Mutating a nanobody against a Nostocales protein

The target is a peptidoglycan binding-like domain-containing protein from Nostocales.

Target sequence: MITYNNAQFRSILFGLGYLAQDFAAASKGFPVSKDNSPLTTIKVIQAIKNFQADYELQVDGIVGPKTMAKAEEVIRILQYELNVVVKADLPKDHPFYGPRTVAAVKKFAAQYSAEDEAATTGVATLEIRKNLDRVAKQLI

Starting nanobody and first template, numbered sequentially along the chain: EVQLVESGGGLVQPGRSLTLSCAASGFTSSRDPVGWYRQAPGKQRELVAAIYRGTITYADSVKGRFTISRDNAKNSIYLQMNSLRPEDTALYYCAAEDIGTEHRYWGQGTQVTVSS

Predicted starting complex, target first:
């Protein structure tokens, strides 16, 4: 069971599309974040609540054990499916939304959803993840 | 330079109502997240209510009793607090997040005390 620090969880929120990149707040390496500050700003709390709602968790805006475990599950599924579809070779013991996952998402989107912003951003929105799941299941 | 000035706090009996006001200056975008936080003695500051891109968020403990609103023409944020409880006793802070810099601005706070 992984315990994400704040920067790692922030990267998951950015990477899964729950936390939007604002034009002036763009950082090098987006959607990967190095910001380890507390998850207590309005934007971040709303992103957490939206994630919790989508996965039928308690919608309290707090990253507790159940929210963290669900995030890990989502990332592991994403990485597995990316490995199947675009041969990303992401390690099974590294369930983080990091640079290699970003690159794999861009590669998938370029091949299967070329008009989606994910081909440029590496953001695996729910729509992108649904398409990835569909394609992956056809190949298994 | 963003400045936030809260007003409307006070001492009230349980079950009564208060309206908090926050006048913002240097604030230029209706897209910026705005909200109210509170800090009770010995506790960490917590989000009470917020508005961001038309979505309103409330802490579970205040849902149904508190209402946040914004008047963009007056550059003001309000918190209507109904059915106040002793547990609502806290220093209440207006907050704004500058979307462009991601900097969070605070007022100096207004005290709300709910006591018999």

All structures and outcomes here are computed predictions, untested by experiment.

What happens with Gly35 to Met in CDR1, Tyr52 to Asn in CDR2 and Gly100 to Val in CDR3? The calculation strongly disfavors this design. In the template, Tyr52 rests against target Lys43 and Gln46, while both glycines only graze the target. The mutant has no reliable pose, so losing the aromatic ring is just one possible cause.

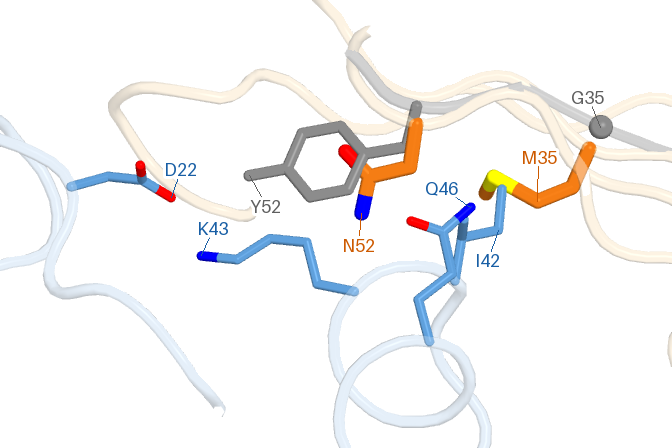
Tyr52 to Asn and Gly35 to Met on the template's pose, with old side chains gray, new ones orange and target Asp22, Ile42, Lys43 and Gln46 blue. The close-ups each come from a single predicted structure, whose polar contacts are dashed; the text goes by what most predictions agree on, which may be fewer bonds.

What about Gly35 to Ser, Ala50 to Gly in CDR2 and Arg104 to Ser in CDR3? These mutations are expected to hurt. The template's Ala50 contacts target Ile42, and its Arg104 hydrogen-bonds to target Thr40 while lying against Thr41. Shorter side chains may forfeit these contacts, though the new pose is uncertain.

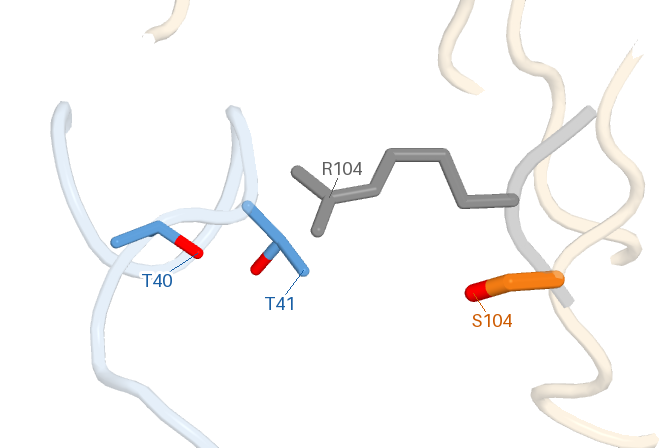
Arg104 to Ser beside target Thr40 and Thr41.

How do Arg31 to Ser and Pro33 to Asn in CDR1 fare with Tyr52 to Trp? They are heavily disfavored. Arg31 has no steady partner, but Pro33 sits against target Ile42 and Lys43. Polar asparagine may suit that surface poorly, or tryptophan may be too bulky; no dependable pose settles it.

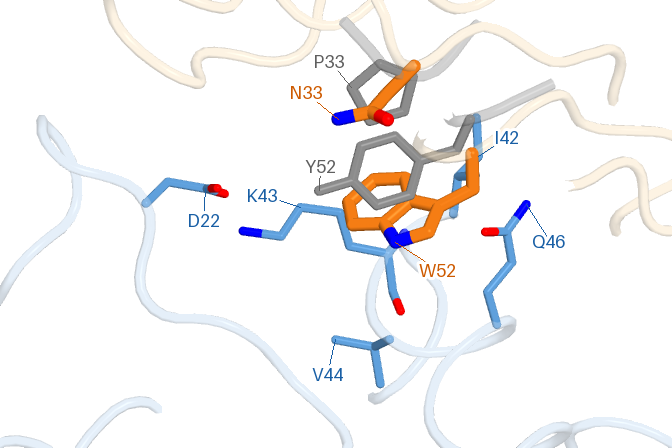
Tyr52 to Trp and Pro33 to Asn on the template's pose, near target Ile42, Lys43 and Gln46.

What if Tyr52 to Trp comes with Gly35 to Arg and Arg104 to Asp? This is expected to hurt badly. The binder cannot be placed with confidence. Plausibly, a large charged residue crowds target Ile42, while aspartate cannot reproduce arginine's hydrogen bonds to target Thr40.

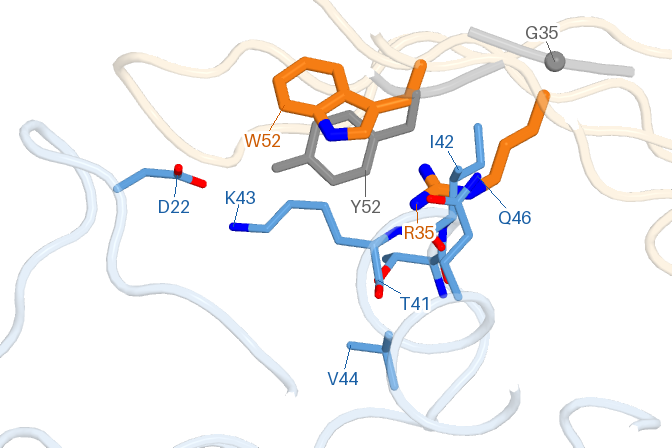
Tyr52 to Trp and Gly35 to Arg on the template's pose, near target Ile42, Lys43 and Gln46.

What follows from Pro33 to Ala with Asp98 to Ile in CDR3? The calculation favors this pair, which becomes the template. Ala33 keeps proline's contacts with target Ile42 and Lys43. Where Asp98 had no steady contact, Ile98 brushes target Lys43, and binder Glu97 now packs against that lysine. A like-charge approach between binder Lys63 and target Lys49 also disappears. Either mutation could be responsible.

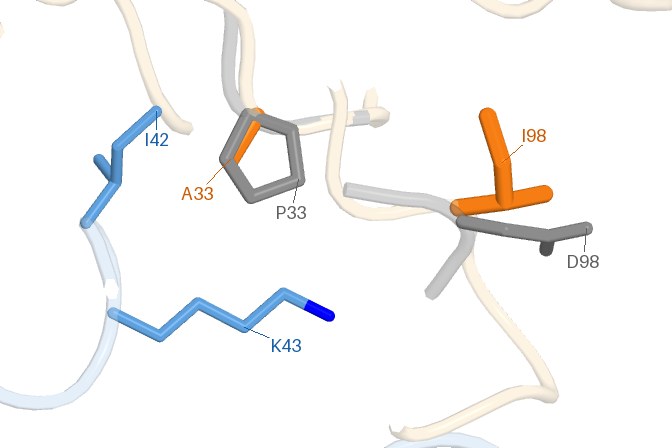
Pro33 to Ala and Asp98 to Ile beside target Ile42 and Lys43.

How does this template take Gly100 to Leu and Arg104 to Tyr? The pair is expected to hurt. Leu100 only skims target Phe23. Tyr104 still touches target Thr41 but lacks the hydrogen bonds to Thr40, and binder Glu97 loses its bond to the backbone of target Ile42. That thinner polar network probably contributes.

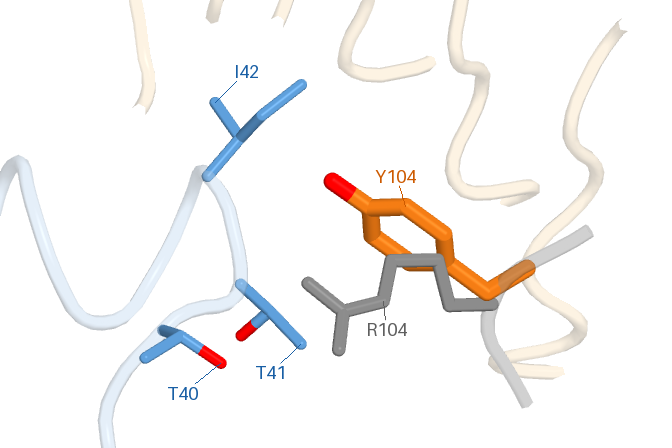
Arg104 to Tyr beside target Thr40, Thr41 and Ile42.

And Gly100 to Leu with Val34 to Ile in CDR1 and Thr55 to His in CDR2? The calculation strongly disfavors them. The mutated positions keep their contacts, so the cost may be indirect: framework Tyr37 loses a hydrogen bond to target Ile42, framework Leu47 leaves target Ile45, and binder Thr57 leaves target Lys49.

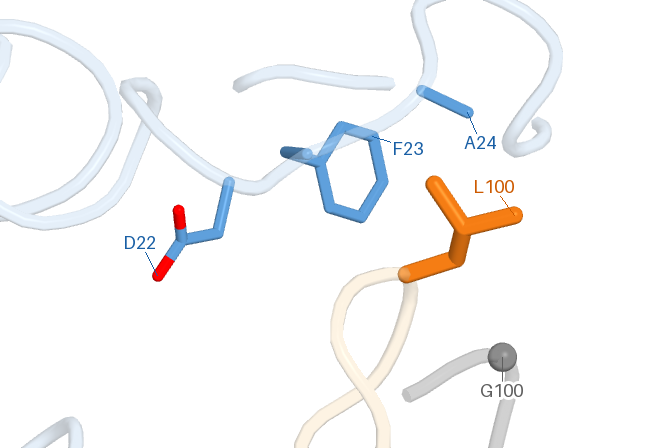
Gly100 to Leu near target Asp22, Phe23 and Ala24.

What do Ala33 to Pro, Thr55 to Ser and Gly100 to Tyr do? They are expected to hurt considerably. Pro33 retains alanine's partners, but Ser55 makes less contact with target Gln46, and Tyr100 merely grazes target Phe23. Binder Tyr37 and Glu97 stop packing against target Ile42 and Lys43, respectively, suggesting a looser fit on that helix.

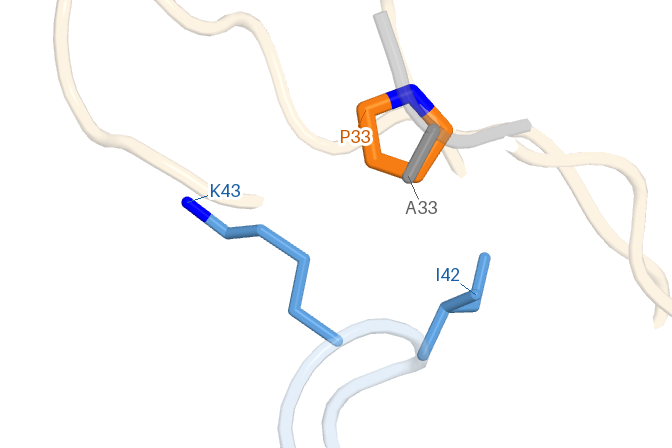
Ala33 to Pro beside target Ile42 and Lys43.

How does Tyr52 to Ala fare alongside Thr101 to Pro and Arg104 to Lys in CDR3? The design is strongly disfavored, and its pose is unreliable. Possible reasons are that alanine removes the ring lying on target Lys43 and Gln46, proline constrains the loop, and lysine keeps arginine's charge without its branched hydrogen-bonding group.

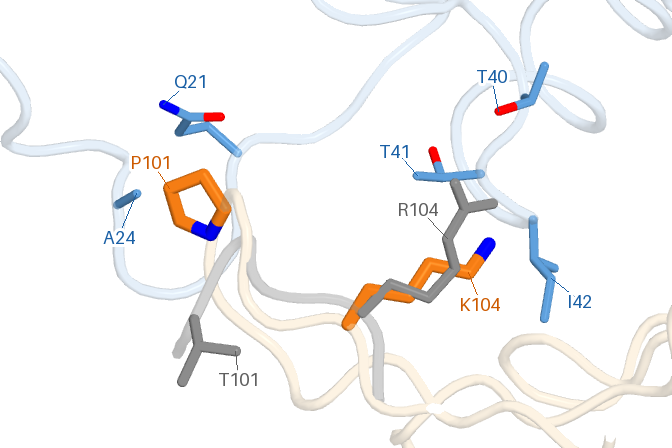
Arg104 to Lys and Thr101 to Pro on the template's pose, with target Gln21, Ala24, Thr40 and Thr41.

What comes of Ile99 to Arg, Gly100 to Tyr and Arg104 to Gln, all in CDR3? Together they are expected to help, and the template takes all three. Position 99 trades packing on target Asp22 for a hydrogen bond from its own backbone to target Lys43. Tyr100 lies against target Asp22 and Ala26, offering surface that glycine lacks. Gln104 gives up the bonds to target Thr40, but other gains may compensate: binder Thr101 bonds through its backbone to target Lys43, and binder Glu102 gains a salt bridge to target Arg10 and a hydrogen bond to Thr41.

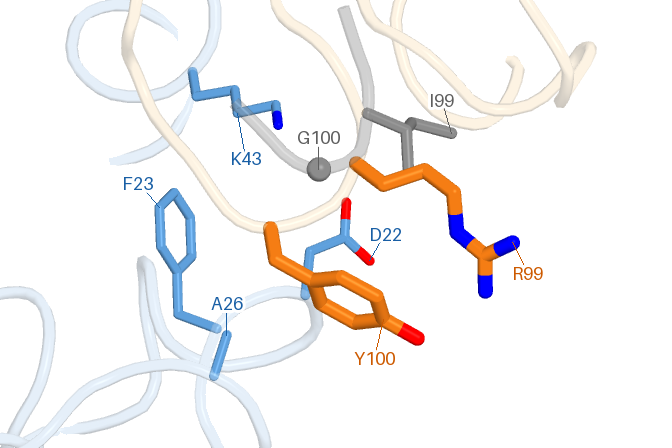
Gly100 to Tyr and Ile99 to Arg near target Asp22, Phe23, Ala26 and Lys43.

What about Val34 to Phe, Thr55 to Ser and Glu97 to Trp? The calculation disfavors them by a wide margin. Glu97 in CDR3 lies along target Thr41, Ile42 and Lys43, bonding to the backbone of the latter two. Tryptophan cannot accept hydrogen bonds as a carboxylate does, a plausible cause, although no trustworthy pose emerges.

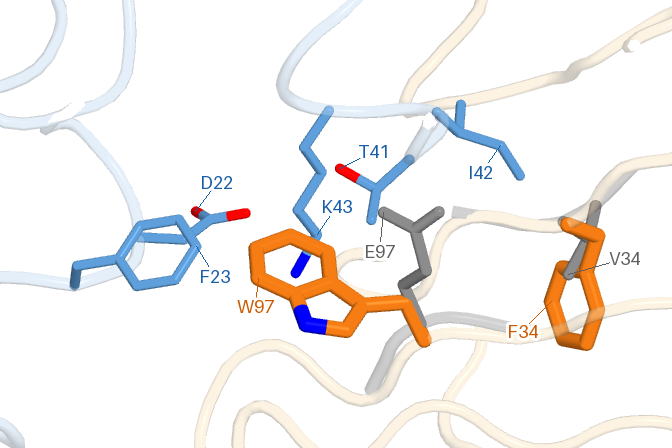
Glu97 to Trp and Val34 to Phe on the template's pose, near target Thr41, Ile42 and Lys43.

Where do Tyr58 to Asp in CDR2, Tyr100 to Ala and Gln104 to Asn lead? They are expected to hurt. Position 58 still only brushes target Lys49, but Ala100 loses the packing on target Asp22 and Ala26, and Asn104 scarcely reaches target Thr41. Binder Arg99, Thr101 and Glu102 lose hydrogen bonds, apparently outweighing one gained between binder Thr57 and target Gln46.

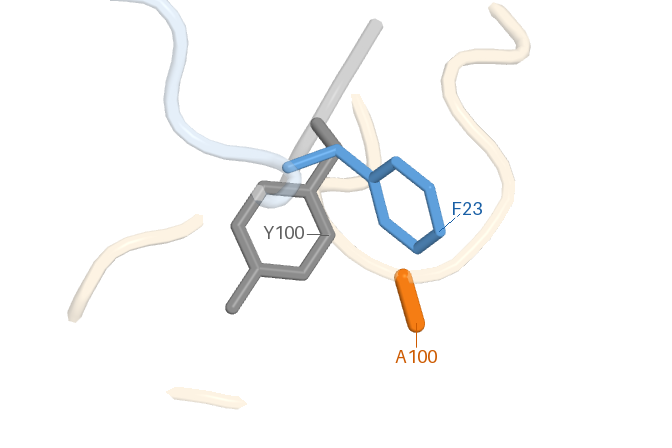
Tyr100 to Ala near target Phe23, with the template laid onto the new pose.

What is the effect of Tyr100 to Gly with Gln104 to Arg? This pair is disfavored by the calculation. Arg104 regains the bonds to target Thr40, and Gly100 bonds backbone to backbone with target Asp22. However, the ring's packing is gone, binder Arg99 loses its bond to target Lys43, and binder Glu102 stops packing against target Thr41 and Val44. Tyrosine may help seat this loop.

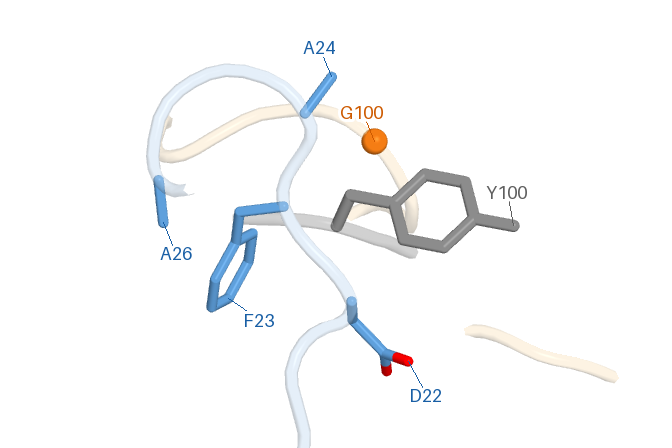
Tyr100 to Gly near target Asp22, Phe23, Ala24 and Ala26.

And Gln104 to Arg with Arg31 to Ile and Arg99 to Ile? The calculation favors this design, making it the template. Arg104 again bonds to target Thr40, now with Tyr100 present. Ile31 has no steady contact, and Ile99 only grazes target Lys43, but that lysine gains a salt bridge from binder Asp32 and bonds to the backbone of binder residue 98 instead of 99. These polar gains may explain the result, though no single mutation is isolated.

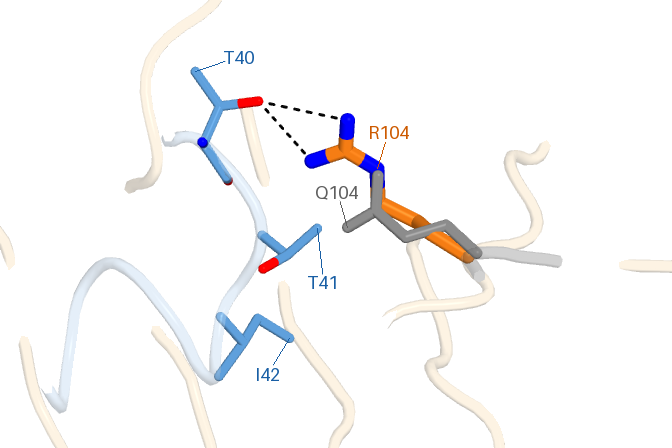
Gln104 to Arg beside target Thr40, Thr41 and Ile42.

What happens with Asp32 to Leu in CDR1 and Tyr100 to Lys? They are expected to hurt greatly, so the template stays. Leucine cannot form the salt bridge to target Lys43, and lysine lacks the flat ring that rests on target Asp22. With the pose uncertain, either loss could matter.

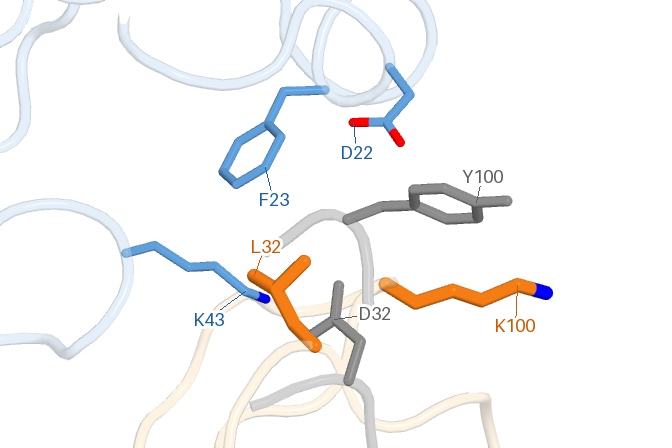
Tyr100 to Lys and Asp32 to Leu on the template's pose, near target Asp22, Phe23 and Lys43.

The best design overall, strongly favored over the start and with a confidently predicted interface, carries Arg31 to Ile, Pro33 to Ala, Asp98 to Ile and Gly100 to Tyr.

Its sequence: EVQLVESGGGLVQPGRSLTLSCAASGFTSSIDAVGWYRQAPGKQRELVAAIYRGTITYADSVKGRFTISRDNAKNSIYLQMNSLRPEDTALYYCAAEIIYTEHRYWGQGTQVTVSS

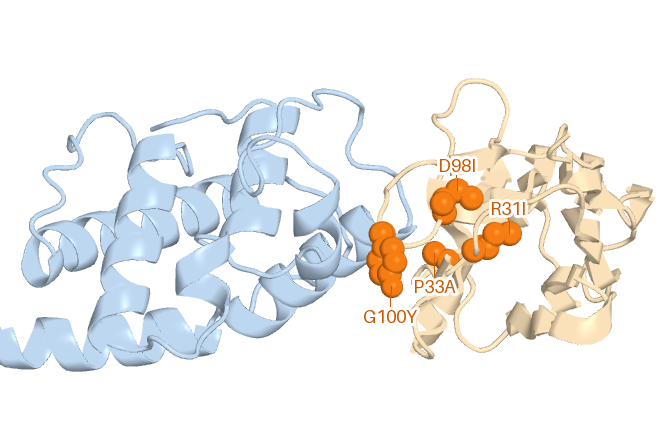
The final complex, with the target pale blue, the binder pale orange and side chains that differ from the start as orange spheres.

The predictions favor a binder that combines packing and hydrogen bonding along target Thr40 to Gln46. Small Ala33 and Ala50 and aromatic Tyr37 surround target Ile42, hydrophobic Leu47 meets target Ile45, and Tyr52 covers target Lys43 and Gln46. Glu97 bonds to the target backbone, while Asp32 and the CDR3 backbone engage target Lys43. Arg104 suits target Thr40, although glutamine appears there in one favored combination. Binder Arg53 and Glu102 pair with the opposite charges of target Asp22 and Arg10, and Tyr100 appears useful when its ring can rest on that aspartate.

The calculation disfavors designs that replace binder Tyr52, Glu97 or Asp32, enlarge Gly35, alter Thr55 or remove the ring at position 100. Because these mutations always come with others, each is a caution rather than an isolated effect.